The target is a protein with a pseudouridine synthase RsuA/RluA-like domain, from unclassified Candidatus Omnitrophota. The site lies mostly on beta strands and mixes charged and hydrophobic side chains.

Target sequence: MDKAAGLLTIATPKKEKYTLSSLLNAYPAHRLDREASGLILFARTKKLRQILMEEFRCRRVKKRYIAFVQGALDQKNGTIARDVKDNPYEPAKPAVTKYRVIEARNGFSVLEVVPVSGRTNQIRIHFSQLGHPLVGERRFAFARDFKIKFRRVALHAADLGFMHPLTGKTISFHSELPADMQEFLKNHS

Starting binder, a nanobody: QVQLVESGGGLVQPGGSLRLSCVDSRSIISLYDSNWYRQAPGKERELVAALITDVIIKYADSVKGRFTISRDNAKNTVYLQMRDLKPEDTAVYYCNLYDLETESDTPWGQGTQVTVSS

Backbone model:
């Protein structure tokens, strides 16, 4: 696997037991929600990991997600700007999530989502606050209130990009929609 | 300023094929929605195809089954493979990228002319 500047990427479905990074002893530079699928960026050295963690902390990493949410949204494009808690022992902090409705289906919508900030569980919390929780959401919404079901949250980290802080080169990674979300779309067309 | 460059157009017989290309080496094309539009003389520009992911793709009804949008992230290029071309496909074809974070489209380029005639 040839990776620029000591970087590795892994598309992690929730249920996969091992990844290429585990075999190579690499360091994760950020976190992905347990139930979400998609890109996790790893660095081969601790020093590079710290550099990448700073890029994430300073919001210099552009991220794009694909999500399925319950129901039909009022607006095709929207911004959710509401505070979220990173943990129960700290006050809620500002968070911004932008979305666009790609497709409205019967009972759910397919969205492109950009988290402008990077708070823990931000996308899940924001869509629950909006009244349109993610399909499969069980932590921030009552699953029994919604007819459309999925075995996890229907959330996929599809794209990640940034400018390398030392070289100035643009680096990007892409993860295709995973098989379970693809099959869901086929079964609910 | 980002400006995409379209190419691959030309004169083709009905039933023929063309592959259009759109490139910008300065963009991270995978971070955006990739779109092809077309504009026939005297008509408004219309969306032909939109690619959000390799499996979430939209086509205008008039081109479904005949046109395929794709992209090559390594080459920073968006393609439109056109098959079974018809005279009504005659138009200038344009590509752009849509950025949800800024809620903006890239500026229109010059486009590439496709002419379908016997």
């Amino acid at each position: 696997m040839d990776k620029a500047a000591g970087l590795l990427t892994i598309a992690t479905p929730k249920k996969e037991k091992y990844t290429l990074s585990s075999l190579l002893n690499a360091y994760p530079a950020h976190r992905l929600d347990r139930e979400a699928s998609g890109l996790i960026l790893f660095a081969r050295t601790k020093k590079l990991r710290q550099i990448l963690m700073e890029e994430f902390r300073c919001r210099r990493v552009k991220k794009r997600y694909i999500a399925f949410v319950q129901g039909a949204l009022d607006q095709k494009n929207g911004t959710i700007a509401r505070d979220v808690k990173d943990n129960p022992y700290e006050p809620a902090k500002p968070a911004v999530t932008k979305y666009r409705v790609i497709e409205a289906r019967n009972g759910f919508s397919v969205l492109e989502v950009v988290p402008v900030s990077g708070r823990t569980n931000q996308i899940r919390i924001h869509f629950s606050q909006l009244g349109h929780p993610l399909v499969g959401e069980r932590r921030f919404a009552f699953a029994r209130d919604f007819k459309i079901k999925f075995r996890r949250v229907a959330l996929h980290a599809a794209d990640l990009g940034f400018m390398h802080p030392l070289t100035g080169k643009t680096i990007s990674f892409h993860s295709e929609l995973p098989a379970d979300m693809q099959e869901f779309l086929k079964n609910h067309s | 300023q980002v400006q995409l460059v379209e190419s691959g157009g030309g004169l083709v017989q009905p039933g023929g094929s063309l592959r259009l290309s759109c490139v910008d080496s300065r963009s991270i094309i995978s971070l955006y929605d990739s779109n092809w539009y077309r504009q026939a003389p005297g008509k408004e520009r219309e969306l032909v195809a939109a690619l959000i992911t390799d499996v979430i793709i939209k086509y205008a009804d008039s081109v479904k089954g005949r046109f395929t949008i794709s992209r090559d992230n390594a080459k920073n290029t968006v393609y439109l493979q056109m098959r079974d071309l018809k005279p009504e496909d005659t138009a200038v074809y344009y590509c752009n990228l849509y950025d949800l974070e800024t809620e903006s489209d890239t500026p229109w380029g010059q486009g590439t002319q496709v002419t379908v005639s016997s």

All structures and outcomes here are computed rather than measured, with each effect judged by comparing predicted interfaces. Numbering is sequential along each chain, not by an antibody scheme. Each candidate edits the incumbent, the best binder so far.

## Candidate 1

Problem. Binder Ile52 rests on target Ile102 and makes a backbone hydrogen bond with Arg64. Binder Tyr98 hydrogen-bonds to target Asn77 and lies against Arg100. What's the verdict on I52Q with Y98E?

Solution. Unfavourable, with far weaker predicted binding and no reliable pose. Losing hydrophobic and aromatic packing may explain it, but the edits cannot be separated.

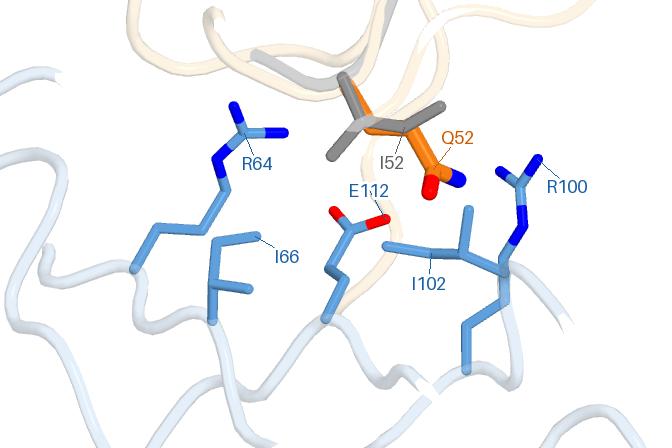
I52Q overlaid on the earlier pose near target Arg64 and Ile102, with the old side chain gray, the new orange and target residues blue. Throughout, dashed lines are the polar contacts of just the one model drawn; the discussion ignores those that don't recur across predictions.

## Candidate 2

Problem. Binder Ile28, in CDR1, touches target Thr170 and Ser172. Is the I28Q variant worse at binding than the incumbent?

Solution. No, it is predicted to be better, and it takes over. Gln28 keeps those contacts, adds target Ile171 and hydrogen-bonds to the backbones of Phe162 and Ile171. Its amide probably satisfies exposed strand groups that isoleucine cannot.

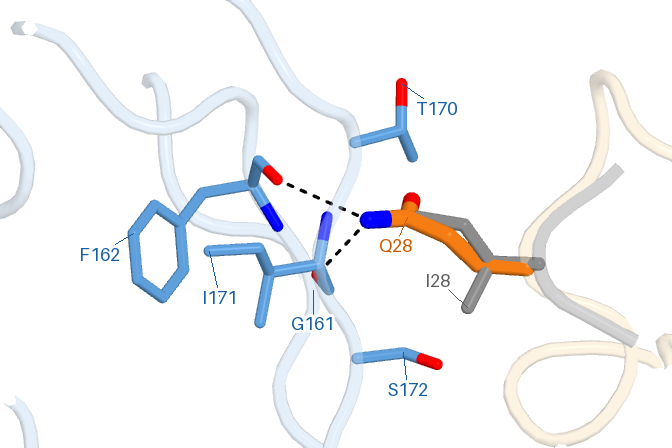
I28Q beside target Phe162, Thr170, Ile171 and Ser172.

## Candidate 3

Problem. Binder Glu103, in CDR3, forms a salt bridge with target Lys98. True or false: E103Y weakens binding.

Solution. True, predicted binding becomes much weaker, and the edit is dropped. No dependable pose emerges, plausibly because neutral tyrosine cannot replace the charge pair.

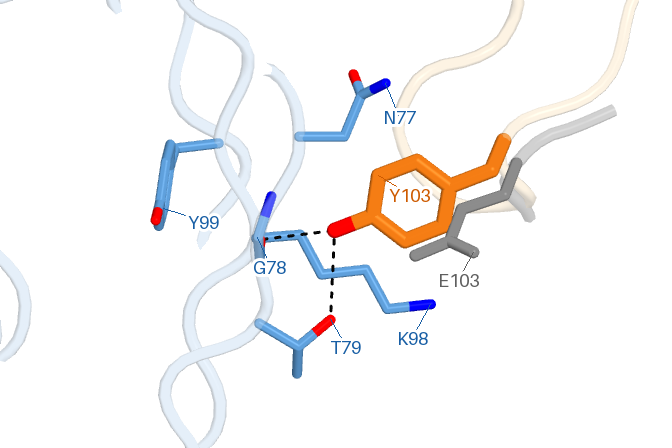
E103Y near target Asn77 and Lys98.

## Candidate 4

Problem. Binder Asp33, in CDR1, pairs with target Arg64 and Arg100 but sits near the like-charged Glu112. What's the verdict on D33N?

Solution. Strongly unfavourable for predicted binding, so Asp33 stays. The binder cannot be placed with confidence. Since asparagine is similar in size, the charge likely gains more from the arginines than it loses to the glutamate.

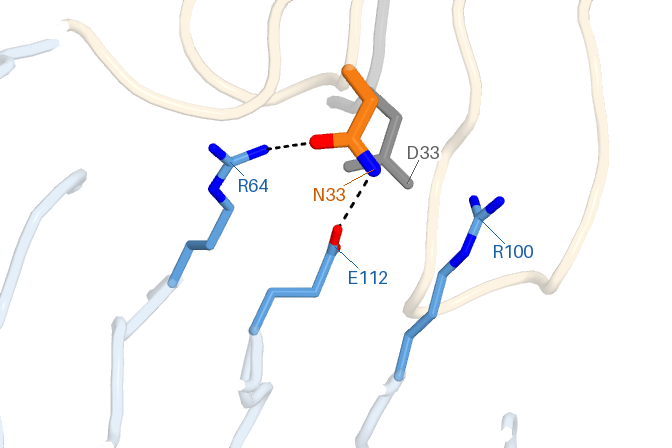
D33N among target Arg64, Arg100 and Glu112.

## Candidate 5

Problem. Binder Leu31, in CDR1, nestles against target Lys62, Asp159, Leu160 and Gly161. Does L31M bind worse than the incumbent?

Solution. No, predicted binding is about equivalent, and Leu31 stays. Methionine keeps these contacts and reaches target Ser172, apparently filling the space similarly.

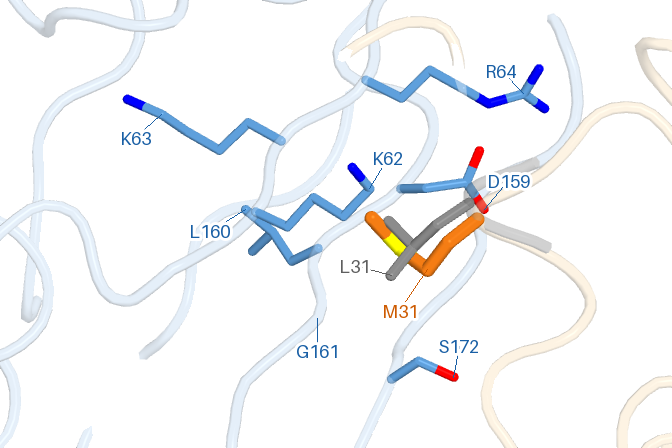
L31M against target Lys62, Gly161 and Ser172.

## Candidate 6

Problem. Binder Leu31 and Tyr32 both touch target Lys62, while CDR2's Ile56 meets target Ile102, Glu103 and Val110. True or false: combining L31I, Y32K and I56D weakens binding.

Solution. True, modelled binding falls sharply, and none is kept. Without a trustworthy pose the cause is uncertain, though both new charges could face like charges on the target.

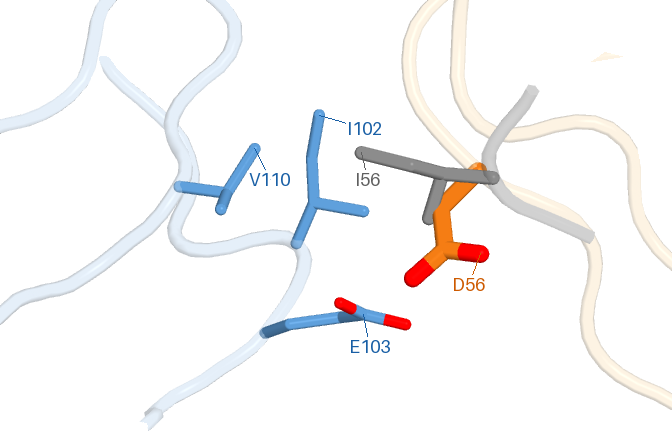
I56D overlaid on the earlier pose near target Ile102, Glu103 and Val110.

## Candidate 7

Problem. Binder Thr53, in CDR2, touches target Ile66, while CDR3's Asp105 has no stable contact. What's the verdict on T53S with D105S?

Solution. Favourable: predicted binding improves, and both carry forward. Ser53 still touches target Ile66 and Ser105 remains unengaged, so the contacts do not explain the gain.

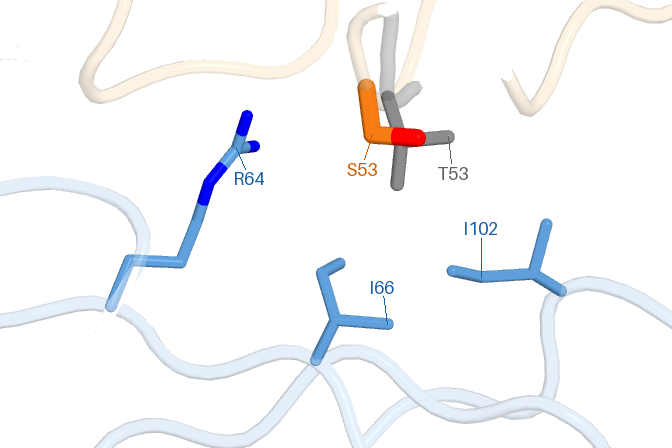
T53S beside target Arg64 and Ile66.

## Candidate 8

Problem. Binder Ser30, in CDR1, hydrogen-bonds to target Asp159, touches His174 and makes a backbone hydrogen bond with Arg64. Is S30N worse at binding than the incumbent?

Solution. No, it is predicted to bind better and is adopted. Asn30 retains those interactions, packs against target Asp159 and adds hydrogen bonds to Ser172 and the Phe173 backbone. Binder Gln28 also recovers its bond to target Phe162, absent from the preceding model. The longer amide seems to reach partners that serine cannot.

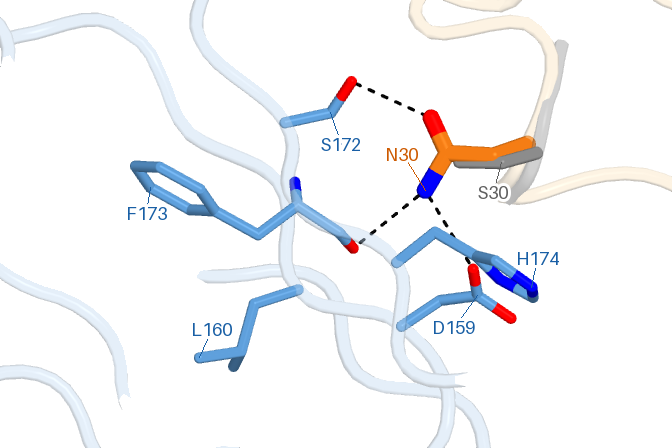
S30N near target Asp159, Ser172, Phe173 and His174.

## Candidate 9

Problem. Binder Ser53 touches target Ile66, and CDR3's Asp99 forms a salt bridge with target Lys62. True or false: S53D with D99Y weakens binding.

Solution. True, computed binding is far weaker, and the incumbent stands. No convincing pose appears. Either a charge beside isoleucine or the lost salt bridge could be responsible.

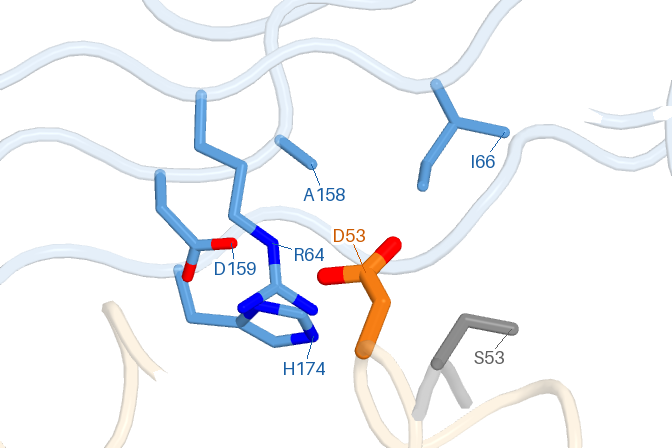
S53D near target Ile66 and Asp159.

## Candidate 10

Problem. Binder Arg26, in CDR1, grazes target Thr170, and binder Ser53 meets target Ile66. CDR2's Lys58 hydrogen-bonds to the target Ile102 backbone, near the like-charged Lys76. What's the verdict on R26S, S53Q and K58V together?

Solution. Unfavourable, with much weaker predicted binding, so all are discarded. The pose is unresolved. Gln53 might crowd the surface, and Val58 cannot donate lysine's hydrogen bond.

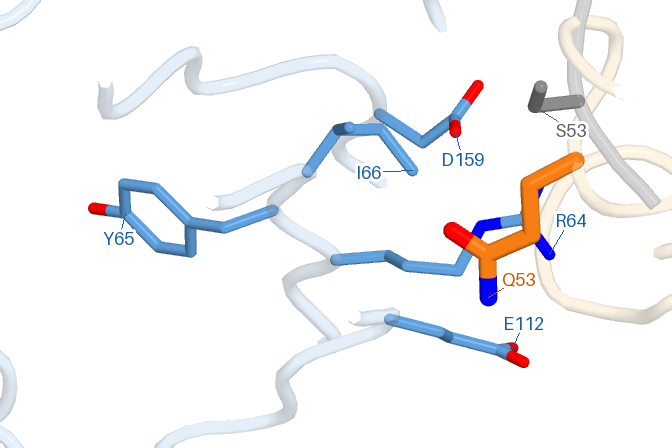
S53Q overlaid on the earlier pose near target Arg64 and Ile66.

## Candidate 11

Problem. In CDR3, Tyr98 contacts target Asn77 and Arg100, and binder Leu100 spans target Lys98 to Arg100 and Glu112 to Val114. Binder Glu101 pairs with target Lys62, touches Val114 and makes a backbone hydrogen bond with Lys98. Is the Y98S, L100V, E101D variant worse than the incumbent?

Solution. Yes, it is predicted to bind far worse and is rejected. It finds no reliable placement. All three side chains shrink, so lost reach is a plausible cause.

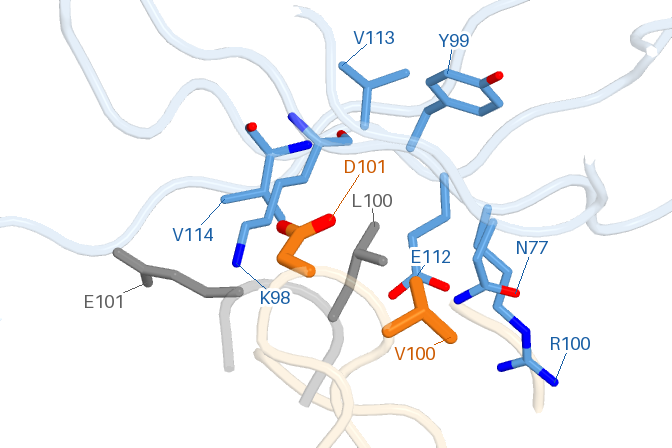
L100V and E101D overlaid on the earlier pose near target Lys98, Arg100 and Val114.

## Candidate 12

Problem. Binder Leu31 still contacts target Lys62 and Asp159 to Gly161. True or false: L31V weakens binding.

Solution. True, predicted binding drops greatly, and leucine remains. Valine misses target Gly161, and binder Asn30 loses its packing against target His174. Binder Gln28 and Ile52 gain contact with target Phe162 and Glu112 respectively, without compensating. Since methionine is tolerated, this position probably needs length or dislikes branching near the backbone.

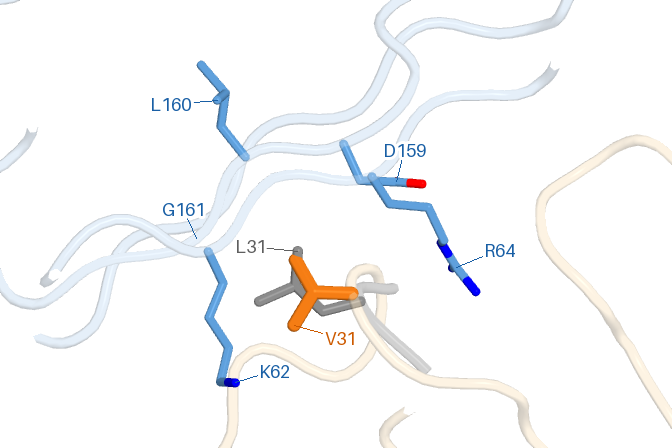
L31V near target Lys62, Asp159 and Gly161.

## Candidate 13

Problem. Binder Arg26 brushes target Thr170, and binder Leu100 lies across the strands bearing target Tyr99 and Val113. What's the verdict on R26M with L100M?

Solution. Unfavourable: modelled binding is far weaker, and neither is kept. Met26 has no lasting contact, while Met100 keeps leucine's partners. Binder Tyr32 loses target Lys62 and binder Tyr98 its bond to target Asn77, though binder Leu31 gains a backbone hydrogen bond with target Arg64. These shifts suggest a disturbed fit without identifying the responsible edit.

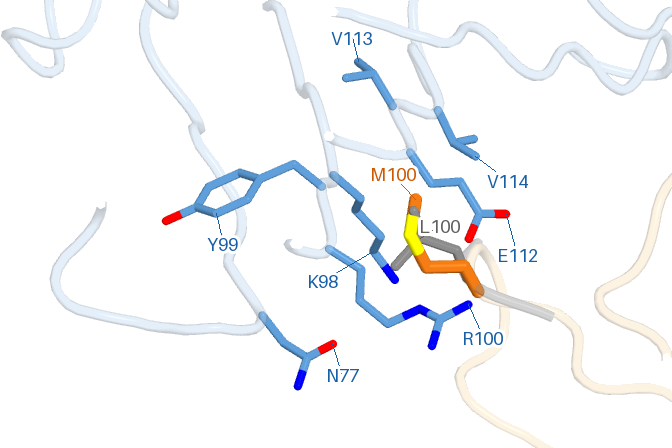
L100M against target Tyr99, Arg100 and Val114.

## Candidate 14

Problem. Binder Ile57, in CDR2, makes no consistent target contact. Does I57L bind worse than the incumbent?

Solution. No, predicted binding is essentially unchanged, and Ile57 stays. Leucine is equally unengaged, which likely explains the indifference.

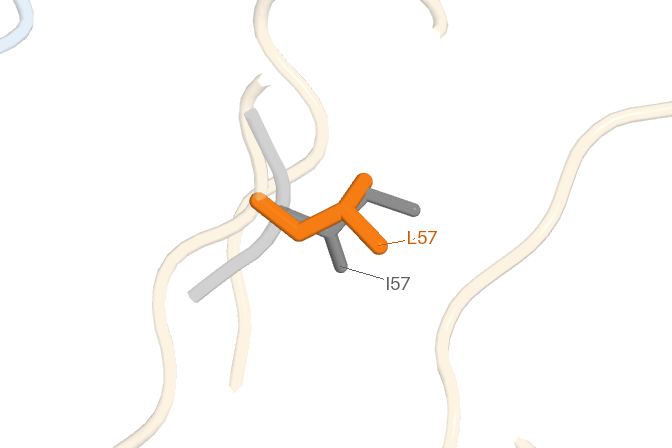
I57L, with no target residue close enough to draw.

## Candidate 15

Problem. CDR1's Ser27 has no stable contact. In CDR2, Val55 touches target Leu177 and Gln182, and binder Ile56 touches target Ile102 and Val110. True or false: S27G, V55I and I56V together weaken binding.

Solution. False, predicted binding strengthens, and all three are kept. Yet Ile55 only skims target Val110, while binder Gly27 and Val56 hold no steady contact. Binder Asp54 loses its packing on target Glu176, and binder Lys58 its bond to target Ile102. The contacts do not account for the improvement.

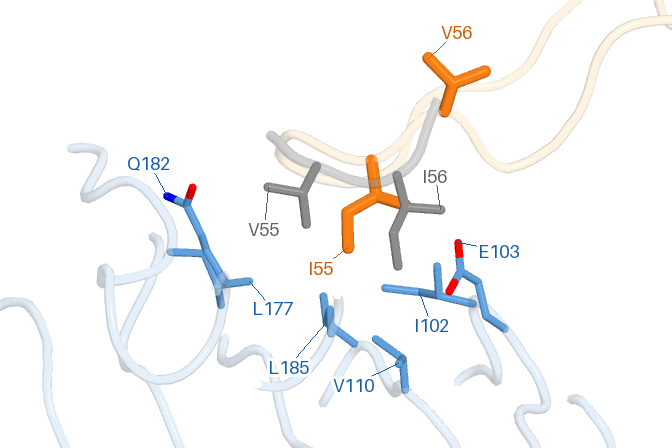
V55I and I56V near target Ile102, Val110 and Leu177.

## What the target wants

The best design is candidate 15, carrying S27G, I28Q, S30N, T53S, V55I, I56V and D105S. It is predicted to bind far better than the start, with a confidently modelled interface.

Final sequence: QVQLVESGGGLVQPGGSLRLSCVDSRGQINLYDSNWYRQAPGKERELVAALISDIVIKYADSVKGRFTISRDNAKNTVYLQMRDLKPEDTAVYYCNLYDLETESSTPWGQGTQVTVSS

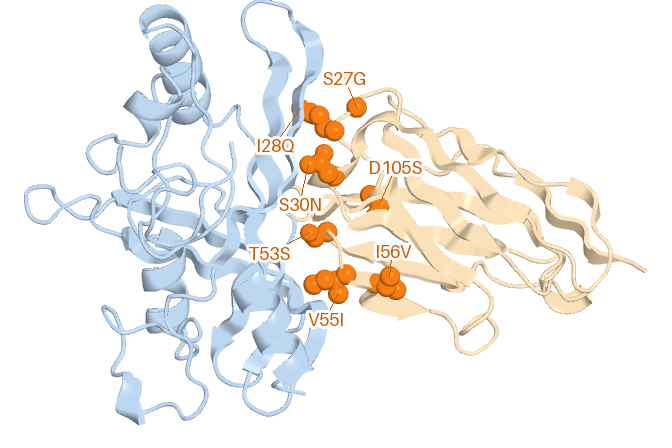
The final complex, with the target pale blue, the binder pale orange and side chains that differ from the start as orange spheres.

The predictions favour amides at binder positions 28 and 30, where they hydrogen-bond to the target's strand backbone. They favour acids facing the target's basic residues: Asp33 for target Arg64 and Arg100, and Glu103 for target Lys98. Binder Asp99 and Glu101 pair with target Lys62, though neither is tested alone. For packing, the binder does well with leucine or methionine at 31 and, on evidence from combined edits, leucine at 100 and a small residue at 53.

They argue against neutralising binder positions 33 or 103, or shortening 31 to valine. More tentatively, they discourage putting charge against hydrophobic patches or trimming the CDR3 side chains that reach the target.